Biochemist: The target is the bacterial UPF0102 protein GYA72_05370: MENKSKILTGKKGEKIAIEYLKKNGYHIKEINFRCPLGELDIVAREKKTIVFVEVKTRYSIKSGYPEQSVNFRKQRKLSQLAQWYMQKNKITEQSARFDVVAITLDKQCVDIKLIKNAFDFID

The starting antibody Fv, numbered sequentially along each chain, is: VH: QVQLVESGGGVVQPGRSLRLSCAASGFSVELTNMHWVRQAPGKGLEWVAVIKLIGGKKYYTDSVKGRFTISRDNSKNTLYLQMNTLRAEDTAVYYCARAIRIEIDGKKSVDPVWGKGTTVTVSS VL: DIQMTQSPSSLSASVGDRVTITCRASQSVGTDLNWYQQKPGKAPKLLIYAASSLNSGVPSRFSGSGSGTDFTLTISSLQPEDFATYYCQQTYSDVYTFGGGTKVEIK

A model of the two together, with the target as the first chain:
Amino acid sequence: MENKSKILTGKKGEKIAIEYLKKNGYHIKEINFRCPLGELDIVAREKKTIVFVEVKTRYSIKSGYPEQSVNFRKQRKLSQLAQWYMQKNKITEQSARFDVVAITLDKQCVDIKLIKNAFDFID
Amino acid sequence: QVQLVESGGGVVQPGRSLRLSCAASGFSVELTNMHWVRQAPGKGLEWVAVIKLIGGKKYYTDSVKGRFTISRDNSKNTLYLQMNTLRAEDTAVYYCARAIRIEIDGKKSVDPVWGKGTTVTVSS
Amino acid sequence: DIQMTQSPSSLSASVGDRVTITCRASQSVGTDLNWYQQKPGKAPKLLIYAASSLNSGVPSRFSGSGSGTDFTLTISSLQPEDFATYYCQQTYSDVYTFGGGTKVEIK
């Protein structure tokens, strides 16, 4: 019951993020990209930049956003995944960055926060 | 561009049924809470119903419970209000509405969208 | 259902006046309260959300305060375009009740 609800909340959050990103000039390239190292939520392009987007979603009875920061361990993992993706797709000369979309699904309305350039690549 | 357009209003006799439609463009009705709000001639705003994003749960004001049903068709991106057993006091302009809270680089806003309304008149 | 009581139901004021409208909830709604402005023949316009947060594009002469059961909308210096009806709405429960409205008329 609870596990099923968290999965549905996460899926709706990802759909909302995609809808919002498209409205803001992002072109979606991948959704839930999987590889041996893990999973990337969204891979997109804004103008000439490849953007790796982490989606953070929660259900809340109060307004507000989920924790928006990505801890160092996760930043390192996402950096490795992003480099793997770019190597696989032979992307060697384009700018890349990480964005975070924080979404709260609550009683009142949907709360959406886009944080561009949320963190730098880590070795 | 985000837009809501209501239709299906008209003049009907008490006891009859009517279905209102609210066509949405520029966003998906399944990805937000959707509301009906009405306003009787010369009176204040009255919240009528919501269909929630999570679980599709439906809530109604007491005066319409058992008579009105809110629903949506995600393939047509349309919200509905089925109104059965209409009464004179249901005479009103009916609005559909949604709201999203947005923050980009620290700048906060709410993006509310209301339709222009559709008029329902219940009289003999 | 949570009842929302607005007062006054109407008032007359002059341009430049400070106007205060109150809204009382029948039980605590925390800060889950919106204020709307409505002009004749138009859909409502959101002014204040979360009791005190000014919506984008709304003039700074509008402010909201309060929490729990007692809420206030203040217009610090009334302008000609502010003659309208104002509604509070609680968003704490899943039955999103409006107050009865306050009509602000020119004196």

Structural biologist: Every structure and outcome here is a computer prediction, with nothing measured in a lab.

Biochemist: Do VH L31Y and R101F push affinity up or down?

Structural biologist: Far down, by prediction, so the starting design remains our template. VH Leu31 rests against target Lys15 and Ile16. In CDR-H3, Arg101 pairs its backbone with target Val110 and Ile112, hydrogen-bonds to Gln108 and salt-bridges to Asp111. Phenylalanine cannot make those polar side-chain bonds, but the variant has no reliable pose, and either swap could be responsible.

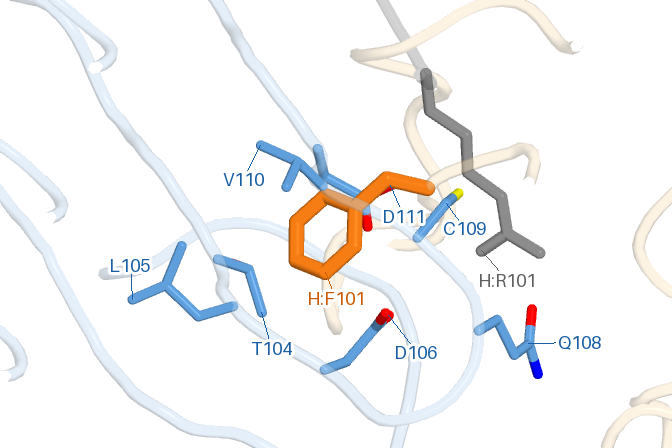
VH R101F, overlaid on the template's pose near target Gln108 and Asp111, with the old side chain gray, the new orange and the target blue. Here and below, any dashes link polar atoms that lie close in one sampled model; the text counts only contacts that most of the models share.

Biochemist: Is VH I104Q with VL N55Q a gain-of-affinity pair?

Structural biologist: Yes, predicted affinity improves greatly, and this becomes the template. VH Ile104 simply leans on target Tyr20, whereas glutamine hydrogen-bonds to Tyr20 and Asn24 and lies against Leu114. An amide seems to suit this partly polar patch. VL 55 makes no lasting contact either way, though its contribution cannot be separated.

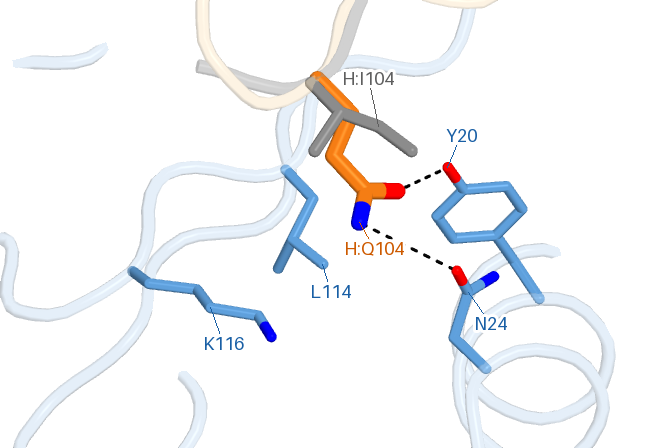
VH I104Q beside target Tyr20, Asn24 and Leu114.

Biochemist: What is the impact of VH V29F and VL T91I?

Structural biologist: Predicted binding strength drops sharply, and we keep the template. Isoleucine lacks the hydroxyl with which VL Thr91 can bond to target Gln108. VH Val29 has no steady target contact, but a ring there might disturb CDR-H1. With no dependable pose, both ideas are guesses.

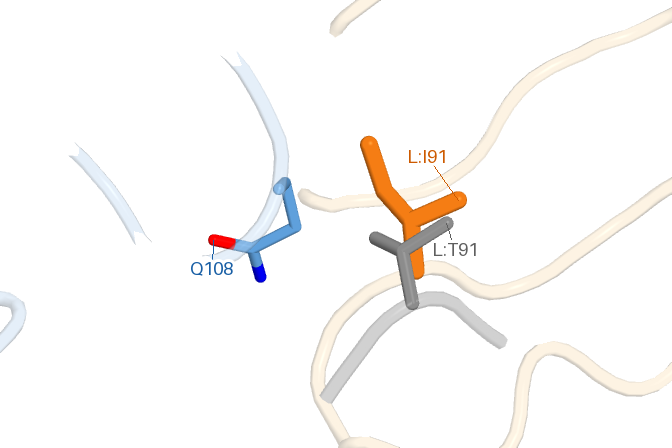
VL T91I beside target Gln108.

Biochemist: Which way do VL V29I and Y96R move affinity?

Structural biologist: Up, in the model, so both are carried forward. In CDR-L3, Tyr96 bonds to the backbone of target Lys107, while arginine bonds to that of Gln108, and VL Thr91 regains its packing on Gln108. A flexible hydrogen-bond donor may fit this target loop better. VL 29 stays out of steady contact.

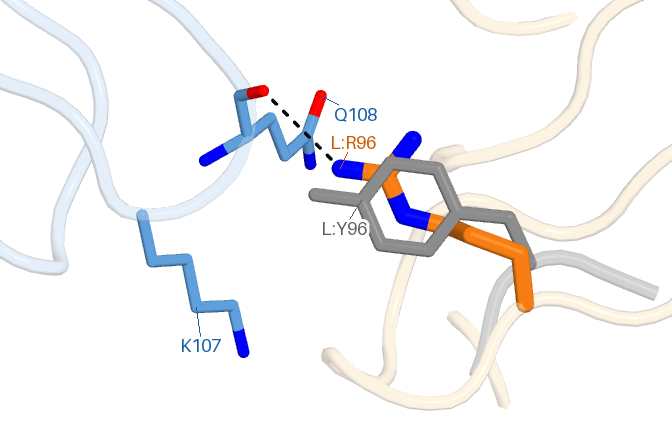
VL Y96R near target Lys107 and Gln108.

Biochemist: Do VH Q104L and VL R96Y improve affinity?

Structural biologist: No, they are predicted to reduce it greatly, and neither is kept. The swaps remove the VH glutamine that bonds to target Tyr20 and the VL arginine that bonds to Gln108. No convincing pose emerges. Since tyrosine at VL 96 is tolerated in earlier designs, I suspect the leucine, without proof.

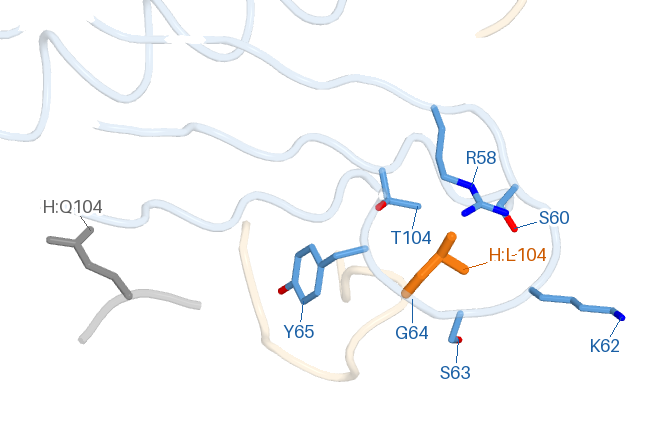
VH Q104L, overlaid on the template's pose, with target Arg58, Ser60 and Tyr65.

Biochemist: How do VH A99W and Q104Y affect binding strength?

Structural biologist: The prediction is a large decrease, so the template stands. Tyrosine at VH 104 lies against target Leu114 and Lys116 but loses the bond to Tyr20, which packing may not replace. Tryptophan at VH 99 only grazes target Cys109 and Val110, as alanine does, so its bulk adds no evident grip.

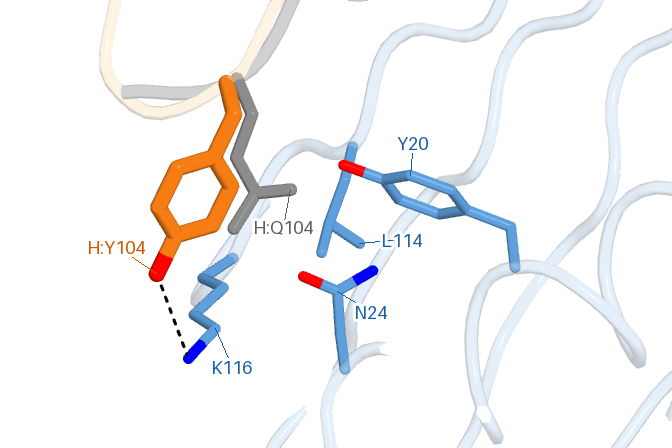
VH Q104Y near target Tyr20, Leu114 and Lys116.

Biochemist: Up or down for VH Q104I with VL Y92D?

Structural biologist: Well down, as computed, and both are discarded. VH Ile104 returns to packing on target Tyr20 without a hydrogen bond. VL Asp92 loses the backbone bond that tyrosine makes to target Lys107, and VH Asn33 lets go of Gln108. Two separate patches loosen, and both may contribute.

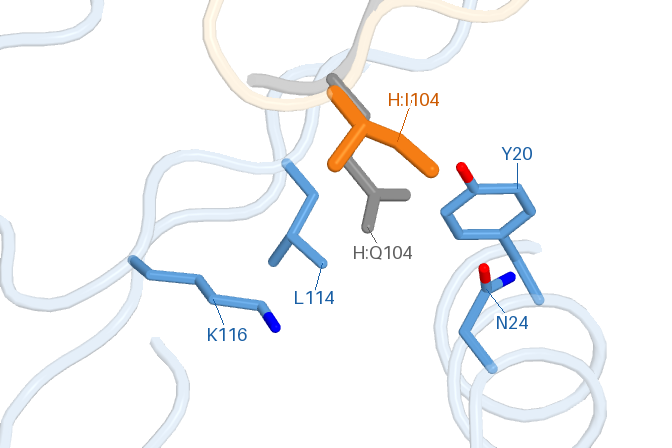
VH Q104I beside target Tyr20 and Leu114.

Biochemist: Are VH L53I and R101Y a gain in affinity?

Structural biologist: No, expected affinity falls steeply, leaving the template unchanged. In CDR-H2, Leu53 nestles against target Lys12 and Leu105. VH Arg101 now salt-bridges to both Asp106 and Asp111 of the target, which neutral tyrosine cannot do. Lost charge is a plausible cause, but the pose is too uncertain to tell.

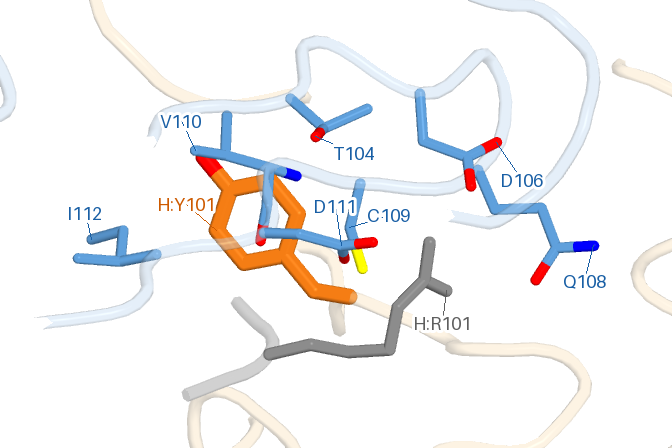
VH R101Y, overlaid on the template's pose near target Asp106, Gln108 and Asp111.

Biochemist: What do VH I102M and E103R do to binding strength?

Structural biologist: It decreases greatly in the prediction, so we keep neither. VH Ile102 sits against target Tyr20. VH Glu103 pairs its backbone with target Ile112 and Leu114 and salt-bridges to Lys113. Arginine would put like charges together there, a likely problem, although no trustworthy pose shows it.

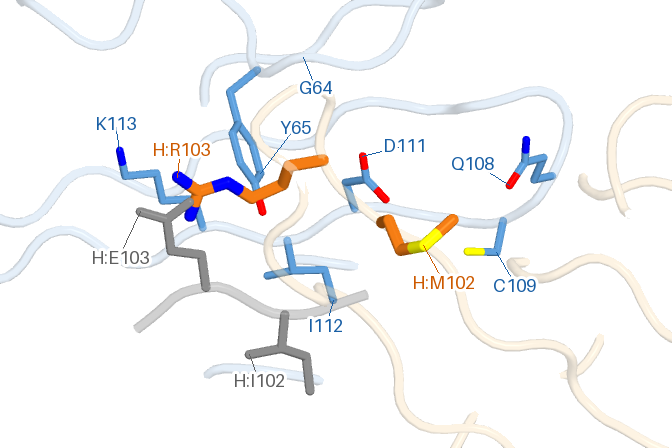
VH E103R and I102M, overlaid on the template's pose near target Tyr65, Ile112 and Lys113.

Biochemist: Do VH A99E and I102V send affinity up or down?

Structural biologist: Far down, the model says, and the template holds. Glutamate puts a charge where VH Ala99 brushes target Cys109 and Val110, a poor place to bury one. Valine shortens the side chain resting on target Tyr20. Either might matter, since the variant finds no settled pose.

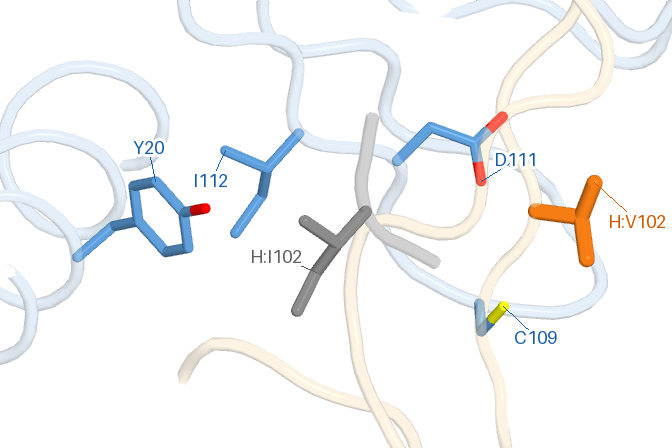
VH I102V, overlaid on the template's pose near target Tyr20 and Ile112.

Biochemist: Does VH P112E with VL T91L gain affinity?

Structural biologist: Yes, predicted affinity improves, giving a new template. VL Leu91 packs on target Gln108, as threonine does, and adds a backbone hydrogen bond to it. So this position needs no hydroxyl, and the earlier isoleucine result may reflect its different branching or its partner swap. VH 112 has no steady target contact, though replacing proline could affect CDR-H3 indirectly.

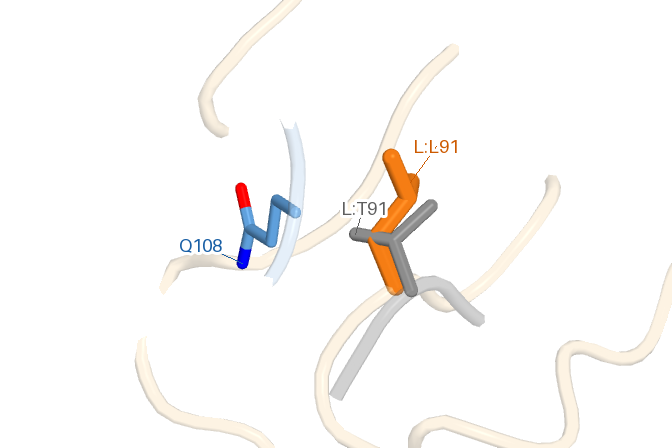
VL T91L beside target Gln108.

Biochemist: What is the effect of VH F27D and L53E?

Structural biologist: Modelled binding strength decreases, and both are dropped. VH Phe27 only skims target Glu19; aspartate gains a salt bridge to Lys23 but sits near Glu19's like charge. VH Glu53 salt-bridges and backbone-bonds to target Lys12, giving up leucine's packing on Lys12 and Leu105. The new ion pairs apparently fail to offset repulsion or lost hydrophobic contact.

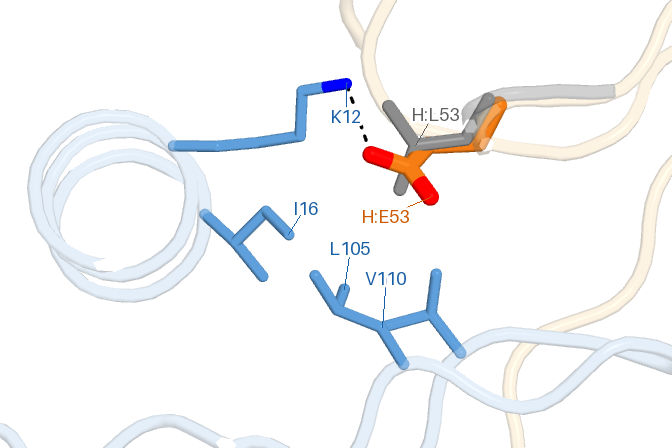
VH L53E near target Lys12 and Leu105.

Biochemist: Which direction for VH I100V and VL Y92F?

Structural biologist: Neither, it seems: predicted affinity is about the same, so the template stays. VH Val100 settles against target Val110 and Ile112, which isoleucine only brushes, and VH Ile102 also reaches Ile112. VL Phe92, however, loses the backbone bond to target Lys107. These changes may cancel, or each may matter little.

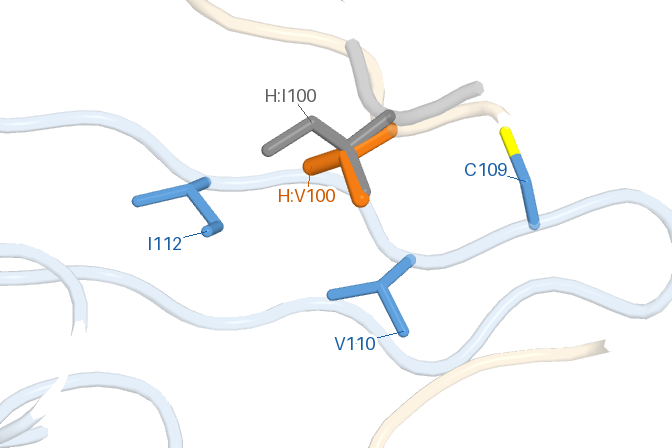
VH I100V near target Cys109, Val110 and Ile112.

Biochemist: Are VH F27H and R101W gain-of-affinity swaps?

Structural biologist: No, they reduce predicted affinity and are not kept. VH His27 gains a hydrogen bond to target Glu19. VH Trp101 retains the backbone pairing and the packing on target Cys109 and Asp111, but loses the salt bridges and the bond to Gln108. VL Asp32 also releases Gln108, while VL Arg96 adds a bond to it. I infer that a ring can fill arginine's space without replacing its charge.

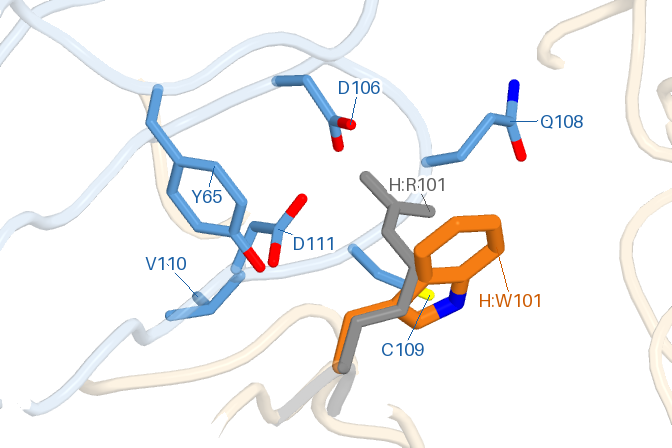
VH R101W near target Asp106, Gln108 and Asp111.

Biochemist: Which design is best overall?

Structural biologist: The template from round eleven, with VH I104Q and P112E and VL V29I, N55Q, T91L and Y96R. It has a confident modelled interface and far better predicted binding than the start: VH: QVQLVESGGGVVQPGRSLRLSCAASGFSVELTNMHWVRQAPGKGLEWVAVIKLIGGKKYYTDSVKGRFTISRDNSKNTLYLQMNTLRAEDTAVYYCARAIRIEQDGKKSVDEVWGKGTTVTVSS VL: DIQMTQSPSSLSASVGDRVTITCRASQSIGTDLNWYQQKPGKAPKLLIYAASSLQSGVPSRFSGSGSGTDFTLTISSLQPEDFATYYCQQLYSDVRTFGGGTKVEIK

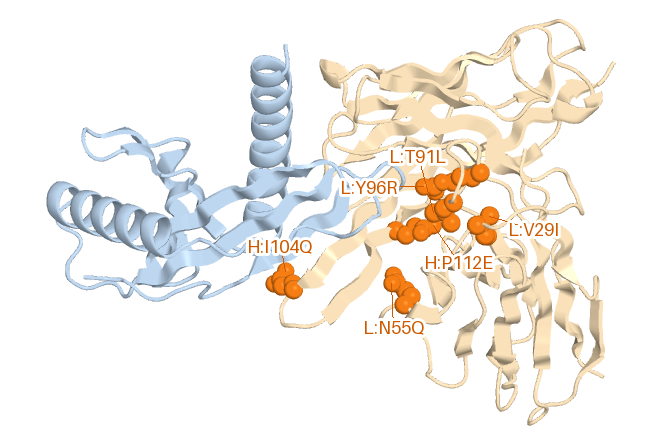
The final complex, with the target pale blue, the binder pale orange and side chains changed from the start as orange spheres.

Biochemist: So what does this target want from a binder?

Structural biologist: The predictions favor a CDR-H3 whose backbone pairs with the target strand from Val110 to Leu114, with charges to match: arginine at VH 101 for target Asp106 and Asp111, and glutamate at VH 103 for Lys113. Target Tyr20 takes hydrophobic isoleucine at VH 102 and a hydrogen-bonding glutamine at VH 104.

The target's Lys107–Gln108 loop is held by bonds from VH Asn33 and Lys52 and VL Asp32, Tyr92 and Arg96, with VL Leu91 alongside. Hydrophobic VH Leu31, Leu53 and Ile54 cover target Ile16, Leu105 and Tyr59.

Since all swaps come in pairs, individual effects remain inferences. Still, the predictions argue against aromatics at VH 101, a positive charge at VH 103, giving up glutamine at VH 104, bulk or charge at VH 99, and trading hydrophobic packing for surface salt bridges.